# Nanobody substitutions against a Chloroflexota transglycosylase SLT domain

The binder, a nanobody, covers a largely helical surface with an adjoining loop on its target, a transglycosylase SLT domain-containing protein from a Chloroflexota bacterium. Structures and binding effects alike are model predictions, and experiments could disagree.

Target sequence: MVLAEPRLREVLRAAGWPRSELDNAVTIAFHESRWNPRAINSDDPSGGSYGLFQINGWWKYFGEDEVGERFDPVLAVRPLYNARYALRIWRKSGWKPWSTKRFI

Starting nanobody: QVQLQESGGGLVQAGGSLRLSCAVSGIPLIRTIFYWYRQAPGKQRELVAIIPLDGTTYYADSAKGRFTISRDNTKNTVYLQMDNLKPEDTAVYYCNAQNPLGEYWGQGTQVTVSS

This is the structural model for those sequences.
Amino acid sequence: MVLAEPRLREVLRAAGWPRSELDNAVTIAFHESRWNPRAINSDDPSGGSYGLFQINGWWKYFGEDEVGERFDPVLAVRPLYNARYALRIWRKSGWKPWSTKRFI
Amino acid sequence: QVQLQESGGGLVQAGGSLRLSCAVSGIPLIRTIFYWYRQAPGKQRELVAIIPLDGTTYYADSAKGRFTISRDNTKNTVYLQMDNLKPEDTAVYYCNAQNPLGEYWGQGTQVTVSS
């Protein structure tokens, strides 16, 4: 079920995204998933791309080392979980992991 | 800091074999996905093989049954075994490593297959 933009912004705020990044996060999520929290791309050889921010399966293996928490692809279709995990990545690396940063 | 160095290219007769190596430094093999690409003169670079994190290999149709990608984590080296080579396999072969935090390329090694 695709989110409407106001609902997405509620999720991003609840996840803790800073106000200054809300517009950017909305744009990135649009280009990654079209705001569909159940978007999955299984063609990715790294173990797939999951949810609102299309978080890569690589984080399942290395998220604990990189951002202090392992990514769980089972939970990744939950909007709040995905947005919260994307924030962990963003705090470490900014938008670098998202090639869709070209749209912001 | 991260370096990929290809070797093992050269001139070979059609039907022959070569093994390409990609020596990796600055990043552990197990934290990256490795690709072999090739580019023939005047053509676009094309995927040849992938070894993902879980080790399940993928091959382009042109490589299936003839090429084998592998890795040796103790030597920090990725390989491409190329058997039954054909003149159309002539290209520069590139090792490529990717994860969400970065992408790295080797400088390439020339493979030339004579008829």

Numbering runs sequentially along each chain, with no antibody scheme. Substitutions are always in the binder, and each variant is built on the best design so far. The starting design cannot be placed on the target with confidence.

1. The I30V/L53I/Y58L variant seems, in the prediction, to bind less strongly than the starting design. It shortens a CDR1 side chain, moves a branch point in CDR2 and removes a CDR2 aromatic ring. Neither design docks reliably, so contacts cannot explain the difference.

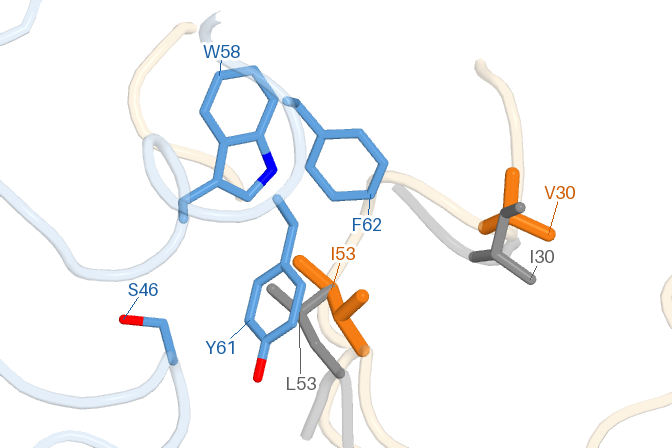
L53I and I30V near target S46, W58, Y61 and F62, with old side chains gray, new ones orange and target residues blue. Here and below, any dashes link polar atoms that lie close in one sampled model; the description keeps to bonds found in a majority of the models.

2. T32Y is a predicted improvement on the starting design, and it is kept. The binder now has a credible pose, yet Y32, in CDR1, makes no consistent contact with the target. The ring may help indirectly by shaping its loop.

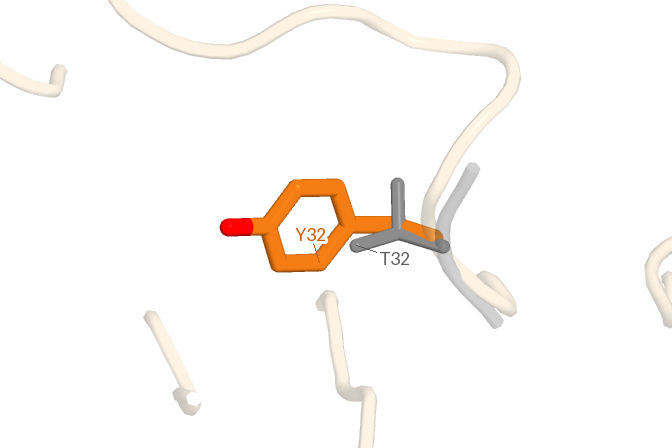
T32Y, with no target residue close enough to be drawn.

3. Carrying Y58S/L101G, the binder forms a far weaker modelled interaction than the best design so far. Binder Y58, in CDR2, rests on target P45, while L101, in CDR3, lies against target W58 and W59 and has a backbone hydrogen bond to K96. With both side chains cut back, the pose becomes uncertain, plausibly because too much nonpolar surface is gone.

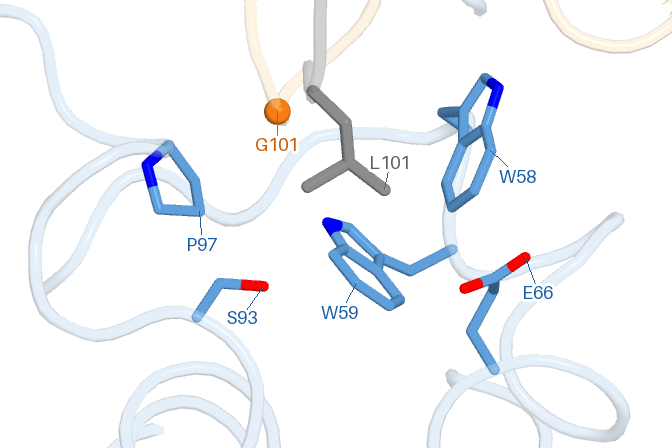
L101G with target W58, W59, E66, S93 and P97.

4. The R31K/I33N variant is expected to bind about as well as the best design so far, and it is not adopted. In CDR1, K31 retains the arginine's backbone hydrogen bond to target W58, contact with F62 and salt bridge with E66, but loses D65. N33 meets target S46 as the isoleucine does, and binder L53 loses target Y61. Keeping the positive charge may be enough here.

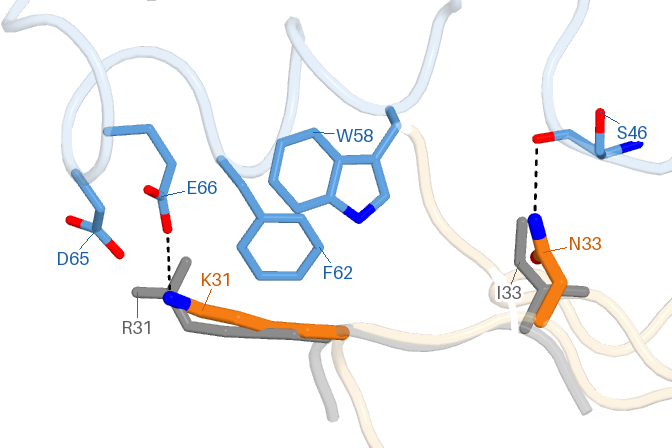
R31K and I33N with target S46, W58, F62, D65 and E66.

5. With P100T, the binder is predicted to hold the target much less firmly. P100, in CDR3, nestles against target N56, W58 and W59, whereas the threonine variant has no dependable placement. Proline stiffens a loop and stacks well on tryptophan, and threonine probably gives up both advantages.

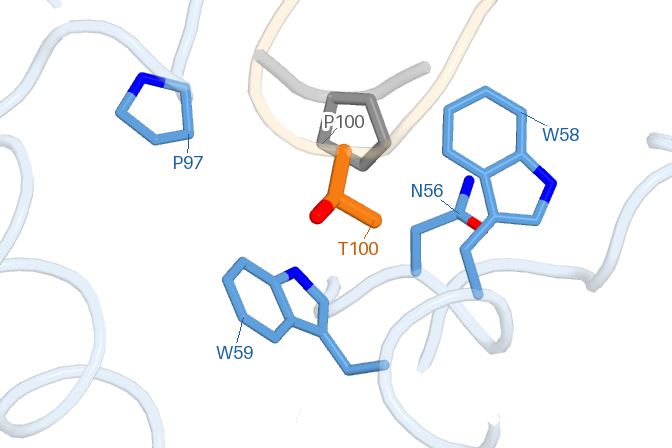
P100T with target N56, W58, W59 and P97.

6. I50L/L53P strengthens computed binding, and both CDR2 substitutions carry forward. L50 adds target S46 to the isoleucine's contact with P45. P53 keeps the leucine's contacts with target Y61 and F62 but leaves W58. The pose shifts: binder I33 trades S46 for W58, Y61 and F62, while R31 loses F62 and its backbone hydrogen bond to W58. The compact proline may make room for I33 among the aromatic rings, though this variant cannot separate the two changes.

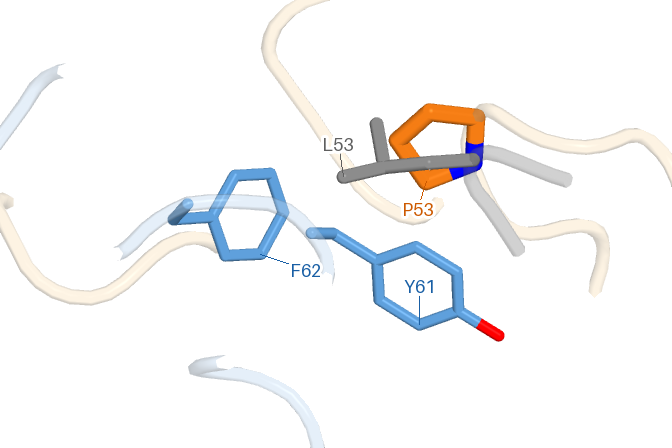
L53P with target Y61 and F62, the old binder laid onto the new pose.

7. The Y32N variant appears in the model to bind far less strongly than the best design so far. Y32 only grazes target F62, yet asparagine leaves the pose unresolved. So faint a contact hardly explains the loss, which again suggests that the tyrosine supports the binder's own structure.

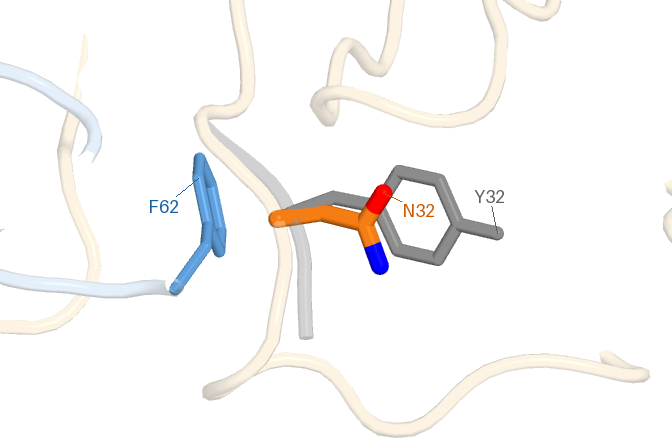
Y32N with target F62.

8. Y32W/N99M is a large predicted regression from the best design so far. Y32 brushes target F62 and N99, in CDR3, sits against it, but the variant cannot be docked convincingly. Both replacements are larger and might crowd this spot, although either alone could be responsible.

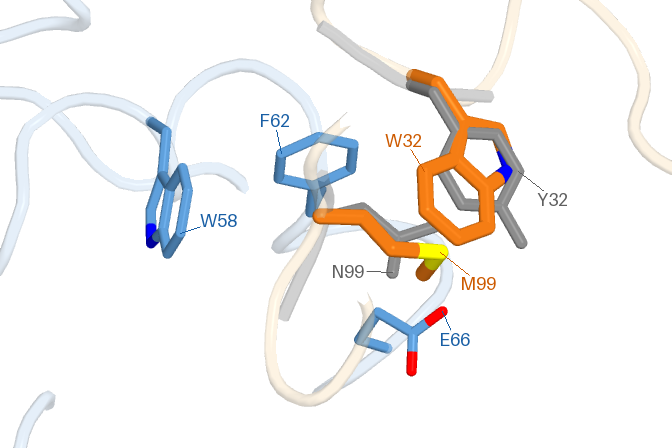
N99M and Y32W with target W58, F62 and E66.

9. Carrying Y35F/Y58N, the binder makes a weaker computed interaction than the best design so far. F35, in CDR1, still meets target S46 but lacks the tyrosine's hydroxyl. N58 only skims target P45, which the tyrosine covers, and binder L50 loses S46. A looser grip on this target loop is a likely cause.

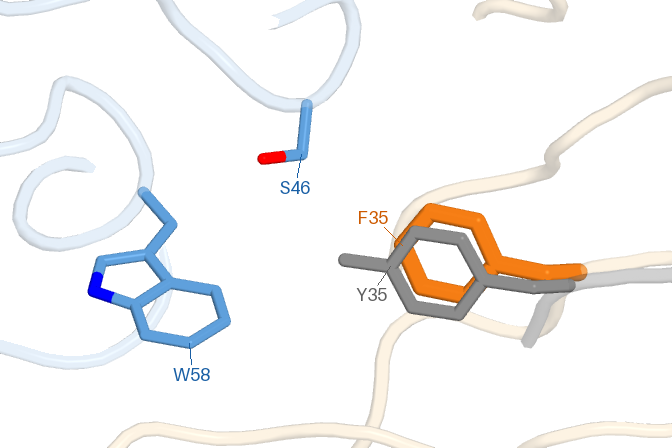
Y35F with target S46 and W58.

10. The N99T variant is expected to bind much less tightly than the best design so far. Threonine contacts target W58 in place of the asparagine's F62, and the pose shifts. Binder I33 leaves W58, Y61 and F62 for S46, while R31 regains F62 and its backbone hydrogen bond to W58. Threonine branches close to the backbone, which may suit this part of CDR3 poorly.

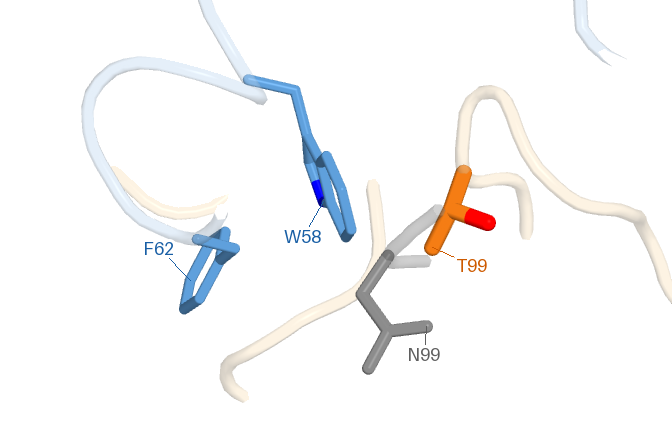
N99T with target W58 and F62.

11. With P53L, the modelled binder holds the target far less firmly. Leucine reaches target W58 as well as the proline's Y61 and F62, but the pose moves, and binder I33 and R31 rearrange as in variant 10. Since L50 is still present, this reversion suggests that proline is needed for the gain in variant 6.

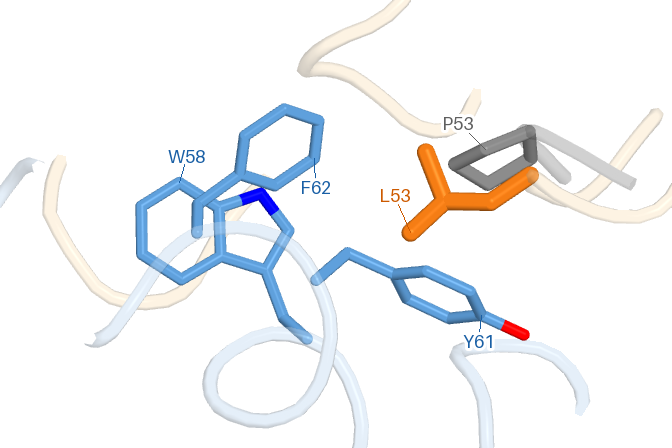
P53L with target W58, Y61 and F62, the old binder laid onto the new pose.

12. L50M/P53T greatly weakens predicted binding. M50 preserves the leucine's contacts with target P45 and S46, while T53 keeps F62 but loses Y61. The pose shifts, and binder I33 again leaves the aromatic rings. Threonine is small, so proline's rigidity may matter beyond its size, though M50 could also contribute.

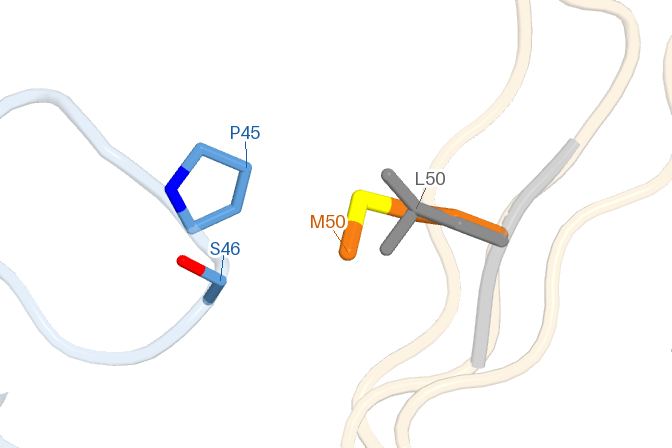
L50M with target P45 and S46, the old binder laid onto the new pose.

13. The P52R/Q98R/L101Y variant seems, by computation, to bind more strongly than the best design so far, and replaces it. R52, in CDR2, keeps the proline's contact with target Y61 and adds a hydrogen bond to the P45 backbone. R98, in CDR3, lies against target W58, as the glutamine does. Y101 spans target W59, E66 and K92, where leucine in this pose reaches only E66. Binder I33 swaps Y61 for S46, and L50 loses S46. The new bond and broader ring plausibly help, but no substitution is tested alone.

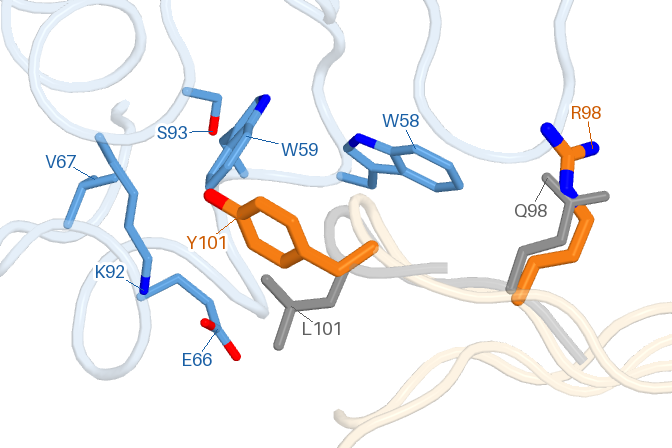
L101Y and Q98R with target W58, W59, E66, V67, K92 and S93.

14. R31L/L50R/Y101V is predicted to be a major step back from the best design so far, with no trustworthy pose. It removes the salt bridge from R31 to target E66, puts a charge where L50 meets nonpolar target P45, and shrinks the side chain covering W59, E66 and K92. Any of these could hurt.

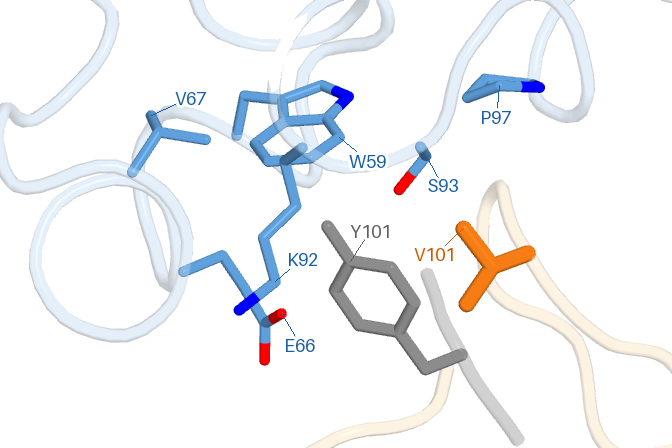
Y101V with target W59, E66, V67, K92, S93 and P97.

15. Carrying N99T, now alongside R52, R98 and Y101, the binder forms a much weaker modelled interaction than the best design so far. Threonine gives up the asparagine's contact with target F62 for a glancing one with W58, and binder P53 also loses F62. Asparagine apparently helps keep the binder seated on that ring.

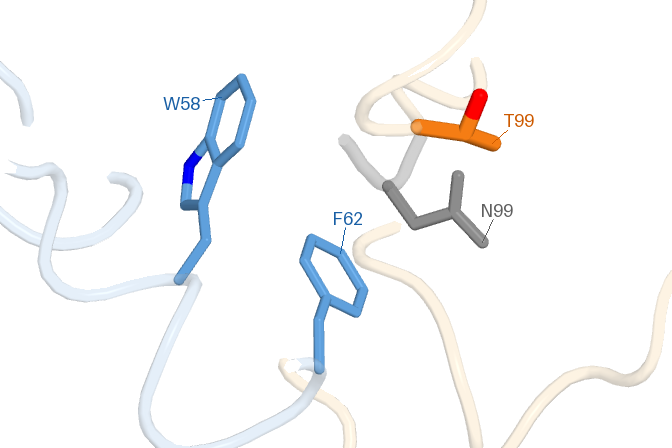
N99T with target W58 and F62.

16. The D54G/P100W variant is expected to bind far less tightly than the best design so far. D54, in CDR2, touches target Y61, and P100 fits against W58, W59 and F62, but the variant has no reliable pose. Glycine removes a side chain and tryptophan may be too bulky. Losing proline's constraint would also fit variant 5.

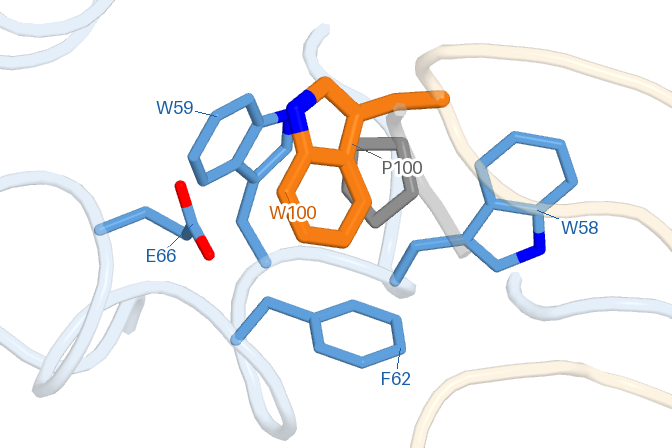
P100W with target W58, W59, F62 and E66.

17. With I33M/N99T/G102N, the binder is predicted to hold the target much less firmly. M33 retains target S46 and W58 but exchanges F62 for Y61, and T99 moves from F62 to W58. CDR3 position 102 has no lasting target contact before or after. Binder R31 regains F62 and its backbone hydrogen bond to W58, P100 loses F62, and Y101 trades E66 for a hydrogen bond to S93. Given variants 10 and 15, N99T may suffice to explain the drop.

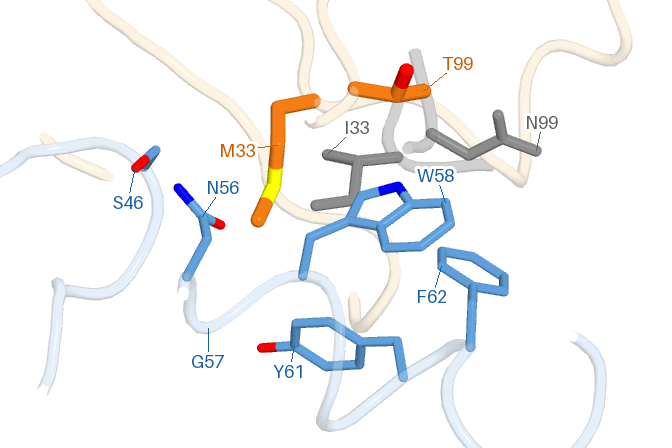
I33M and N99T with target S46, N56, G57, W58, Y61 and F62.

Variant 13 is the best overall, carrying T32Y/I50L/P52R/L53P/Q98R/L101Y. Its predicted binding is far better than that of the starting design, with moderate confidence in the interface.

Final nanobody: QVQLQESGGGLVQAGGSLRLSCAVSGIPLIRYIFYWYRQAPGKQRELVALIRPDGTTYYADSAKGRFTISRDNTKNTVYLQMDNLKPEDTAVYYCNARNPYGEYWGQGTQVTVSS

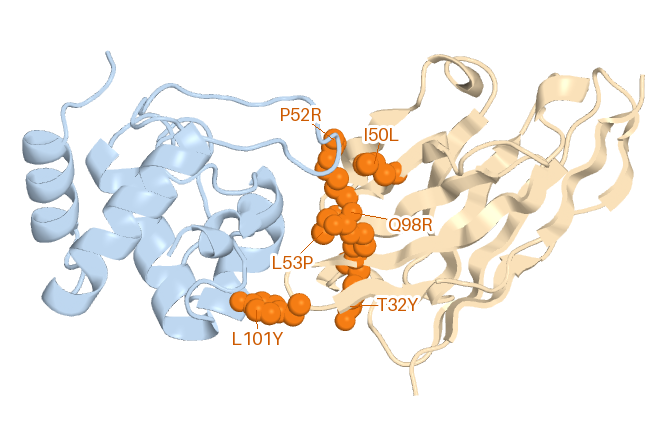
The whole final complex, with the target pale blue, the binder pale orange and side chains that differ from the start as orange spheres.

The predictions favor a binder that covers the target's aromatic W58, W59, Y61 and F62 with compact side chains: prolines at binder positions 53 and 100, asparagine at 99 and isoleucine at 33. R98 and D54 add contacts, though neither is tested alone. Tyrosine at 32 is favored despite scarcely reaching the target.

On the target loop, the preferred design surrounds P45 with binder Y58, L50 and framework L47, and makes hydrogen bonds from R52 to the P45 backbone and from Y35 to S46. Near target E66, it offers a positive charge at 31 and a broad ring at 101 that also reaches W59 and K92.

The predictions argue against threonine at 99, replacing either proline or Y32, and combinations that strip the rings from binder positions 58 or 101. An extra contact, as with L53, is no gain in the model if it displaces I33 from the aromatic patch.